The target is aspartate 1-decarboxylase from Actinomycetes.

Target sequence: MEVMRPMIQGKIHRARVTGADLHYVGSVTIDEDLLDAANIVEGQRVDIADIDNGKRLSTYTIAGPRGSGVVQLNGAAAHLVSVDDLVIIMAYCQVPESQVRGWKPAVAFVDEHNRIIETGDSAGRVPEESERARELGLKSAGKP

Starting minibinder sequence: QNMVEGFALITPAEQRETLARLIRRFGNARRDYLNSTGGERDRREKLAAVIKLGEYIRVLAEYMRANQ

Predicted starting complex, target first:
């Protein structure tokens, strides 16, 4: 029996909270383009770290309209955030020990409108300033 | 610390941006409190927001100093 390790699978880096609805079912509604870029499926559990207030929560995803940029916290989760907060949205999976070395998560970097500007595959690497400057050139090629 | 978990996951440039955003929010929250004409509960909530944000800014600034 091979050991399984919990590894980060997908991440949406510094997304902007676009709504908080206390009177809806507890969840997070996320533009499906962002979910796809981070390899997250509707209904999947995510952890959300709010950079602007230091709080952390877990909930499940609802797919929102593609291209909308929606990131909306619903229900009790809405108490923990404010609109326009920047958050990190993370999903974990179980990876067999034999695949842990070289494991590559799906990481989405977004602009102030929650549009994807870069995707990455390193959980431990942070973007360089020069990398962000080049992102527009890569994004202008029209590829997801 | 739990409070810095998200902050520790962003770049130093993003950390500086976050701190600047929070300082602006703090100034806005302070003006909101000082200009309040609401009742006792409203003023208490506004003051609590000012205190909470100020405490978080202090924690983040200390984290940055310790890791510079």
């Amino acid at each position: 029996m091979e050991v399984m390790r919990p590894m980060i699978q997908g991440k949406i880096h510094r997304a902007r909270v676009t709504g908080a609805d206390l009177h809806y079912v507890g969840s997070v509604t996320i533009d499906e383009d962002l979910l796809d870029a981070a390899n997250i499926v509707e209904g999947q559990r995510v952890d959300i770290a709010d950079i602007d207030n230091g709080k952390r929560l877990s909930t499940y995803t609802i797919a929102g309209p593609r291209g909308s940029g929606v990131v909306q916290l619903n229900g009790a989760a809405a108490h923990l955030v404010s609109v326009d907060d920047l958050v990190i949205i993370m999903a974990y999976c179980q990876v067999p020990e034999s695949q842990v070395r070289g494991w590559k998560p799906a990481v989405a970097f977004v602009d102030e409108h929650n549009r994807i500007i870069e995707t990455g595959d390193s959980a431990g690497r942070v973007p360089e300033e020069s990398e962000r400057a080049r992102e527009l050139g890569l994004k202008s090629a029209g590829k997801p | 610390q739990n409070m810095v978990e998200g902050f520790a996951l962003i770049t130093p440039a993003e950390q500086r941006e976050t701190l600047a955003r929070l300082i602006r929010r703090f100034g806005n929250a302070r003006r909101d409190y000082l200009n309040s004409t609401g009742g006792e509960r409203d003023r208490r909530e506004k003051l609590a927001a000012v205190i909470k944000l100020g405490e978080y800014i202090r924690v983040l600034a200390e984290y940055m100093r310790a890791n510079q």

Every structure and binding effect described here was computed, not measured.

The first mutant, K52→D in the binder's third helix, came out ahead in the prediction. K52 had sat close to the target's K55, pairing like charges. The aspartate formed no lasting contact, so the gain probably came from relieving that repulsion. This mutant became the parent, the best design so far and the basis for further edits.

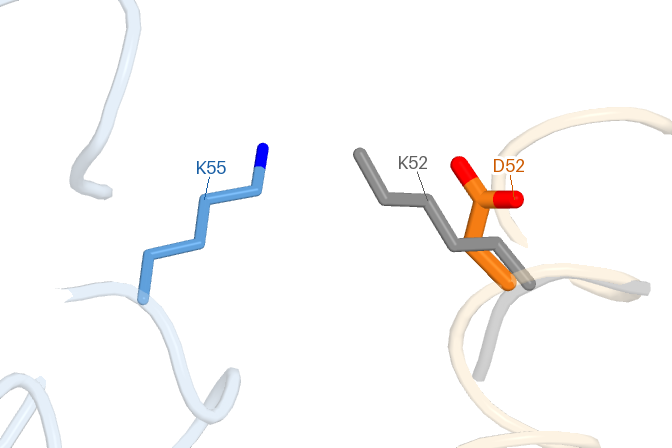
K52→D near the target's K55, with the old side chain in gray, the new one in orange and target residues in blue. The close-ups each come from a single predicted structure, whose polar contacts are dashed; the text goes by what most predictions agree on, which may be fewer bonds.

N2→H, in the binder's opening loop, was predicted to diminish binding. Both side chains only grazed the target's G54. Elsewhere, the binder's E14 and R21 gained contacts while its E5, I10 and T18 lost packing, leaving no clear cause. The parent was retained.

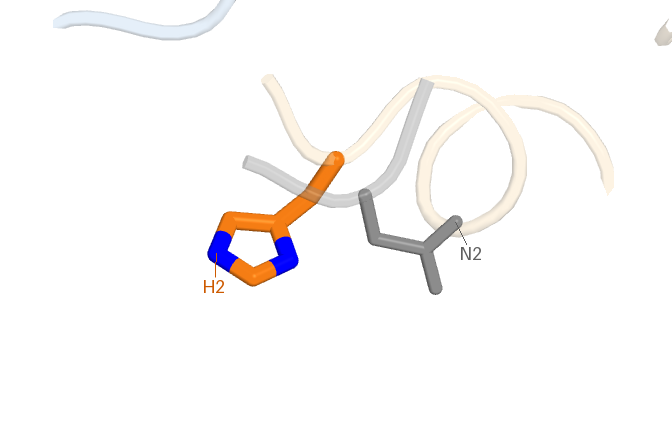
N2→H, with no target residue near enough to draw.

Together, E17→D, R21→I, L22→M and R25→H in the second helix were predicted to be severely damaging, and no reliable bound structure emerged. In the parent, E17 had formed a salt bridge with the target's R14, and L22 had rested against its D52. Both arginines had paired with that same aspartate, and R25 with the target's D85 too. Stripping positive charge from this acidic patch was a plausible cause, though no edit was isolated.

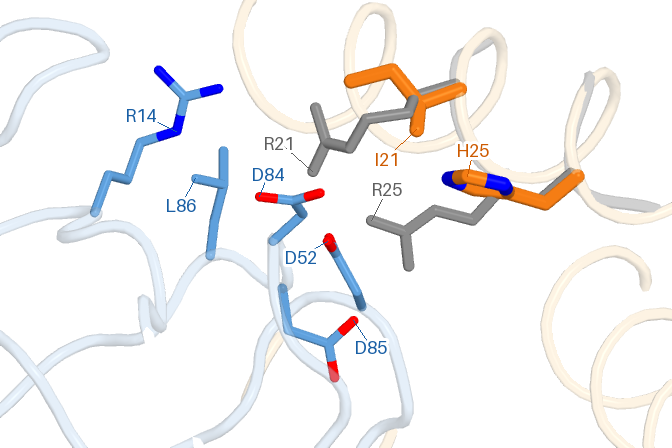
R25→H and R21→I laid onto the parent's pose, beside target R14, D52, D84, D85 and L86.

E14→L, also in the second helix, fell far behind in the prediction. The glutamate had hydrogen-bonded to the target's H13 and formed a salt bridge with its R14. Leucine still lay against that arginine but could supply neither polar interaction, suggesting that packing alone was insufficient.

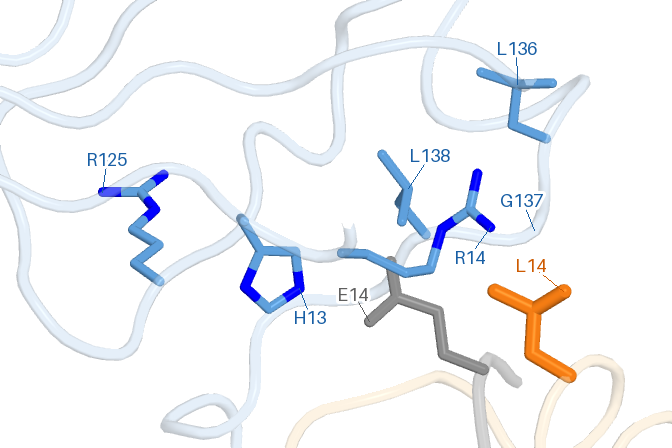
E14→L beside the target's H13 and R14.

The mutant combining M3→R, F7→M, G27→A and A49→V was predicted to boost binding and became the parent. From the opening loop, R3 hydrogen-bonded to the backbone of the target's N53, whereas methionine had only brushed its G54. In the first helix, flexible M7 settled against the target's I51, which phenylalanine had scarcely reached. Binder positions 27 and 49 stayed out of steady contact, although alanine generally suits a helix better than glycine. The set prevailed despite losing the salt bridge from binder E5 to target R56, but the credit could not be divided.

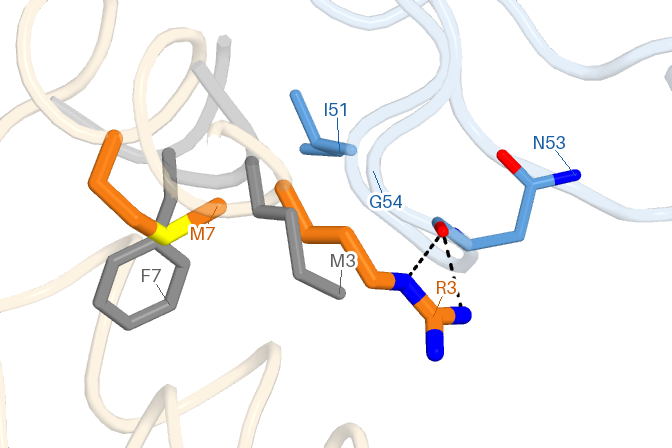
M3→R and F7→M beside target I51, N53 and G54.

With N2→T, G6→M, T18→W and R25→K, the mutant came out far behind in the prediction. T2 made no steady contact. M6 lay against the target's A49, D50, I51 and G54, and W18 reached its I51, but the binder's M7 and I10 lost their packing there, perhaps through crowding. K25 still touched the target's D52, yet lacked the arginine's salt bridges and its hydrogen bond to the backbone of target D84. Either crowding or those polar losses might have outweighed the new packing.

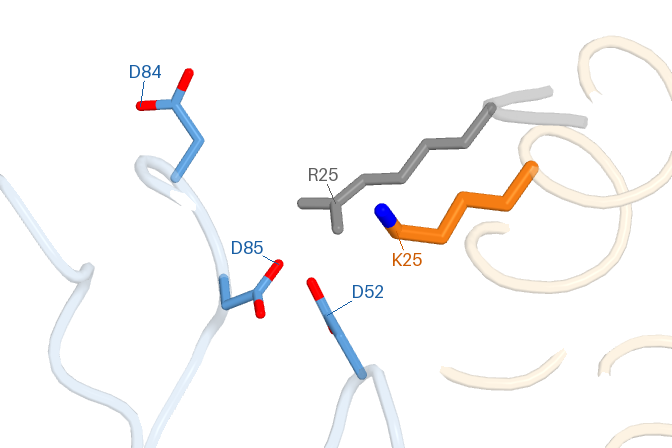
R25→K beside target D52, D84 and D85.

Y56→T, in the third helix, was predicted to diminish binding sharply. Tyrosine had lain along the target's loop at D52 and N53 and on to G54, hydrogen-bonding to the backbone of I51 and G54. Threonine only skimmed the target's D52, and the binder shifted. Its hydroxyl apparently sat on too short a side chain to substitute.

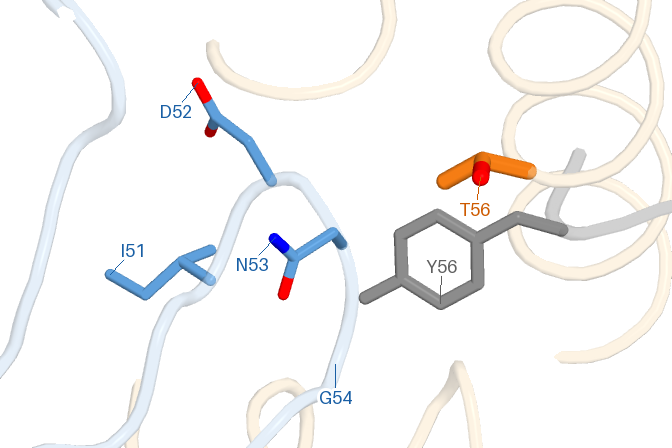
Y56→T beside the target's I51, D52, N53 and G54.

A13→P was predicted to be tolerated, with little change either way, and was not carried forward. Alanine had made only glancing contact with the target's G137, and proline made no steady contact. The position lay near the start of the second helix, where proline is often accommodated.

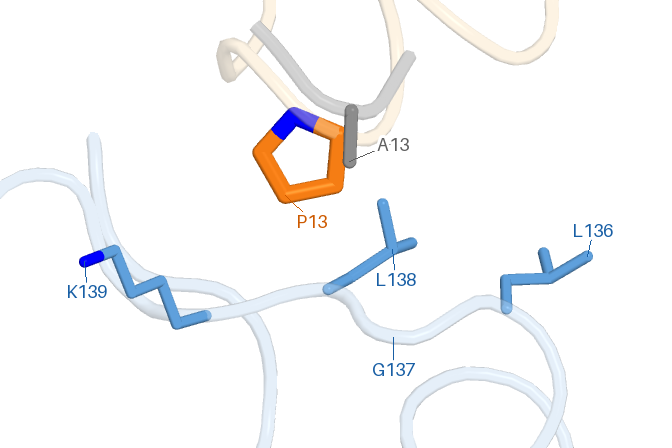
A13→P near target L136, G137, L138 and K139.

For R21→A, the prediction was a steep drop in binding. Arginine had formed a salt bridge with the target's D52, hydrogen-bonded to its D84 backbone and leaned on its L86. Alanine did none of this, and the binder's neighboring L22 also lost its contact. The binder's E5 regained its salt bridge to target R56, evidently without compensating.

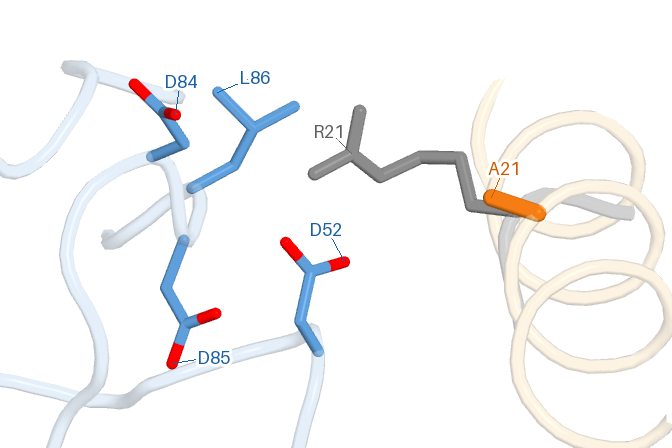
R21→A beside target D52, D84, D85 and L86.

E14→M was predicted to be highly damaging. Like leucine, methionine kept contact with the target's R14 but gave up the salt bridge and the hydrogen bond to its H13, and this time the binder moved. A flexible side chain of similar length seemed no replacement for the carboxylate.

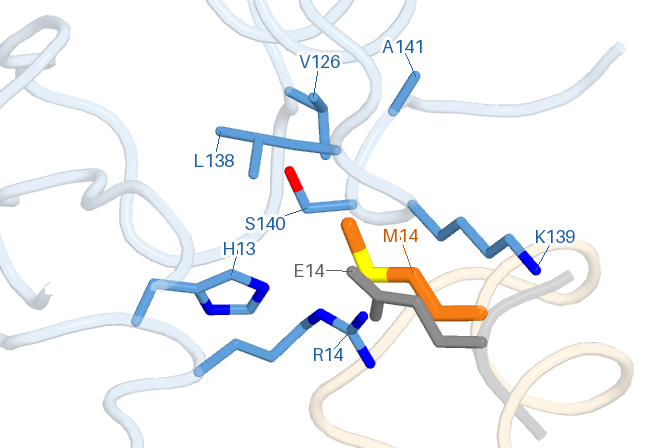
E14→M beside the target's H13 and R14.

R25→M finished far behind the parent in the prediction, with no dependable placement on the target. Methionine offered a long side chain but no guanidinium group to engage the target's D52, D85 and D84 backbone. This single edit suggested that changing R25 could have contributed much to the earlier combined losses.

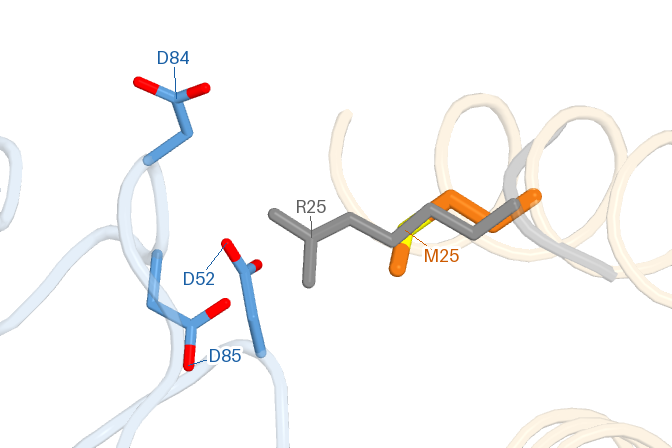
R25→M laid onto the parent's pose, beside target D52, D84 and D85.

In the first helix, L9→Q was predicted to diminish binding. Leucine had covered I88 and M90 on a target strand, while glutamine touched only I88. A polar amide was probably a poorer match for this hydrophobic surface.

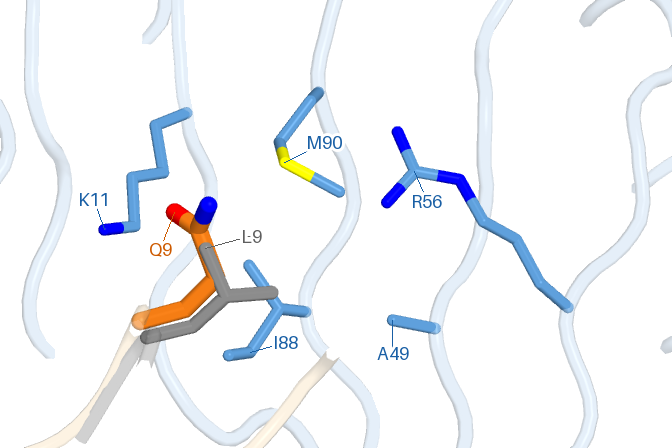
L9→Q with target K11, A49, R56, I88 and M90.

The set R3→D, V4→Y, M7→Y and Y56→N came out behind in the prediction. D3 lost the hydrogen bond to the target's N53, and N56 still touched that loop but lacked tyrosine's backbone hydrogen bonds. Meanwhile, Y4 reached the target's G54, and Y7 spread from its I51 to G54, hydrogen-bonding to the D52 backbone. The binder's E5 also re-engaged target R56, though L9, I10 and E14 each lost some packing. The new tyrosines may have partly replaced Y56, which would explain a milder setback than with threonine.

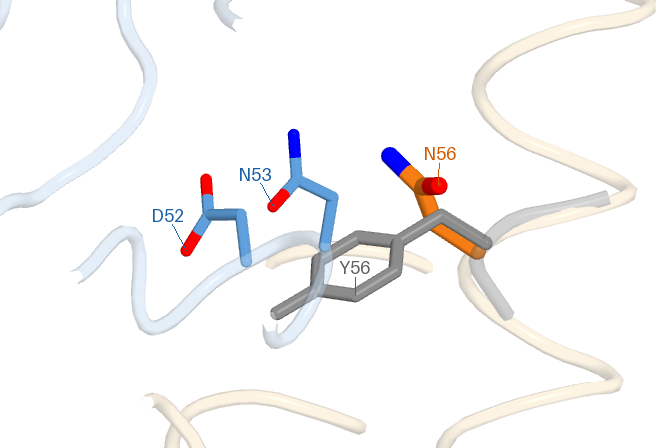
Y56→N beside target D52 and N53, with the old binder laid onto the new pose.

L60→V, in the third helix, was predicted to be advantageous, and the mutant became the parent. Neither residue made steady contact with the target, so the interface did not explain the gain.

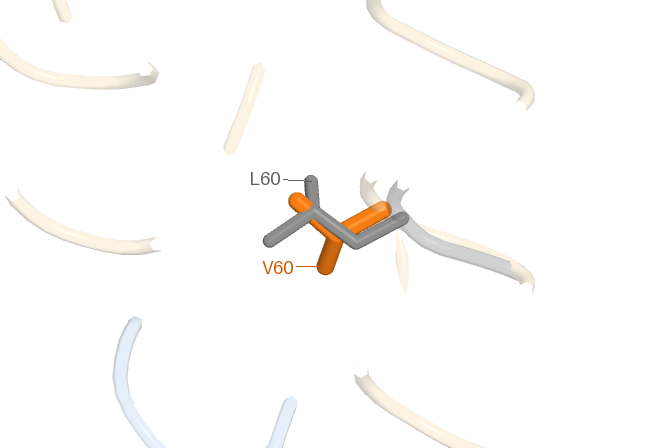
L60→V, with no target residue near enough to draw.

Combining L9→N, E14→Y, T18→M and R21→K was predicted to diminish binding greatly and gave no convincing complex. T18 had been peripheral, but the other edits replaced the leucine on target I88 and M90, the glutamate at target H13 and R14, and the arginine at target D52. Each of those positions had already proved sensitive alone, so the blame could not be assigned to one.

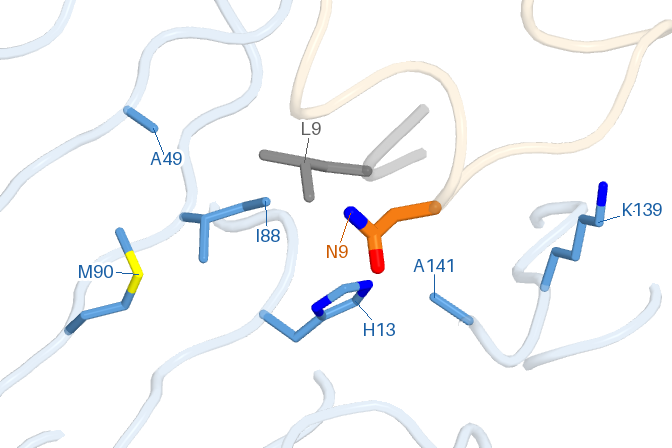
L9→N with target H13, A49, I88, M90, K139 and A141.

Y56→S left the mutant far behind in the prediction, without a trustworthy bound arrangement. In this parent, the tyrosine ring covered the target from I51 through G54. Serine, like threonine, kept a hydroxyl but presumably lacked both the reach and the broad surface to hold that stretch.

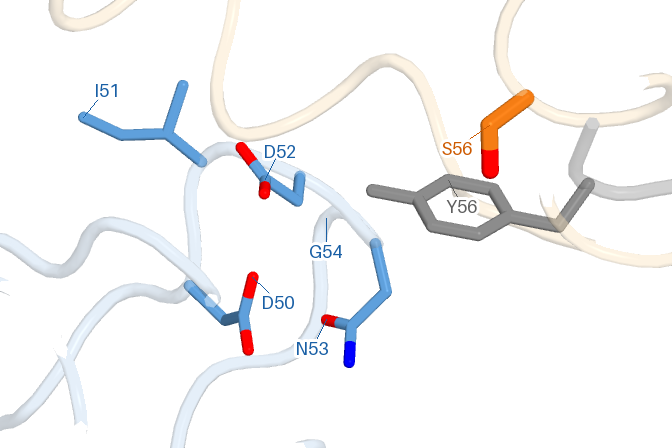
Y56→S beside the target's D50 through G54.

R3→Y, E5→Q, E14→P and R21→K were jointly predicted to be very damaging, and the binder could not be placed with confidence. E5 had only grazed the target's R56, while R3 had bonded to its N53 backbone. Proline removed the carboxylate facing target H13 and R14, and lysine kept the charge at binder position 21 but not arginine's hydrogen-bonding geometry. Losing E14 might have sufficed, so the effect of lysine itself remained uncertain.

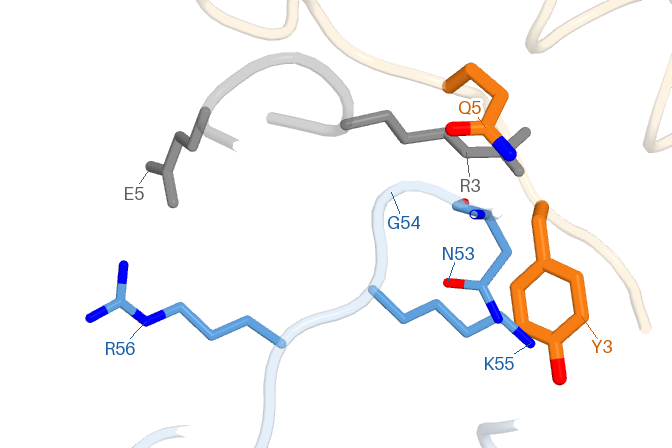
R3→Y and E5→Q laid onto the parent's pose, beside target N53, G54, K55 and R56.

The best design carried M3→R, F7→M, G27→A, A49→V, K52→D and L60→V. It came out far ahead of the start in the prediction, with a confidently modelled interface.

Final sequence: QNRVEGMALITPAEQRETLARLIRRFANARRDYLNSTGGERDRREKLAVVIDLGEYIRVVAEYMRANQ

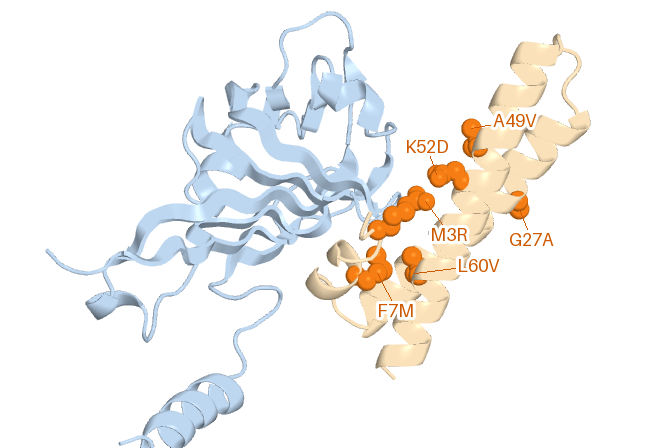
The final complex, with the target in pale blue, the binder in pale orange and side chains that differ from the start as orange spheres.

The predictions favored a binder that met the target's charged patches with complementary side chains. That meant arginines at binder positions 21 and 25, facing target D52, D85 and the D84 backbone, and glutamate at 14, facing target H13 and R14. Binder E17 and L22 supported these contacts but were never tested alone. Tyrosine at binder position 56 was favored for covering target I51 through G54 and bonding to that backbone, as was leucine at 9 for target I88 and M90. The binder's M7 and I10 added packing against target I51, and its R3 reached the target's N53 backbone, though their individual worth was not established.

The predictions argued against a positive charge at binder position 52 near target K55, nonpolar replacements at 14, 21 or 25, small side chains at 56 and a polar residue at 9. Extra bulk elsewhere did not rescue mutants that gave up these anchors. The computed gains all left the anchors intact and came from edits around them or away from the interface.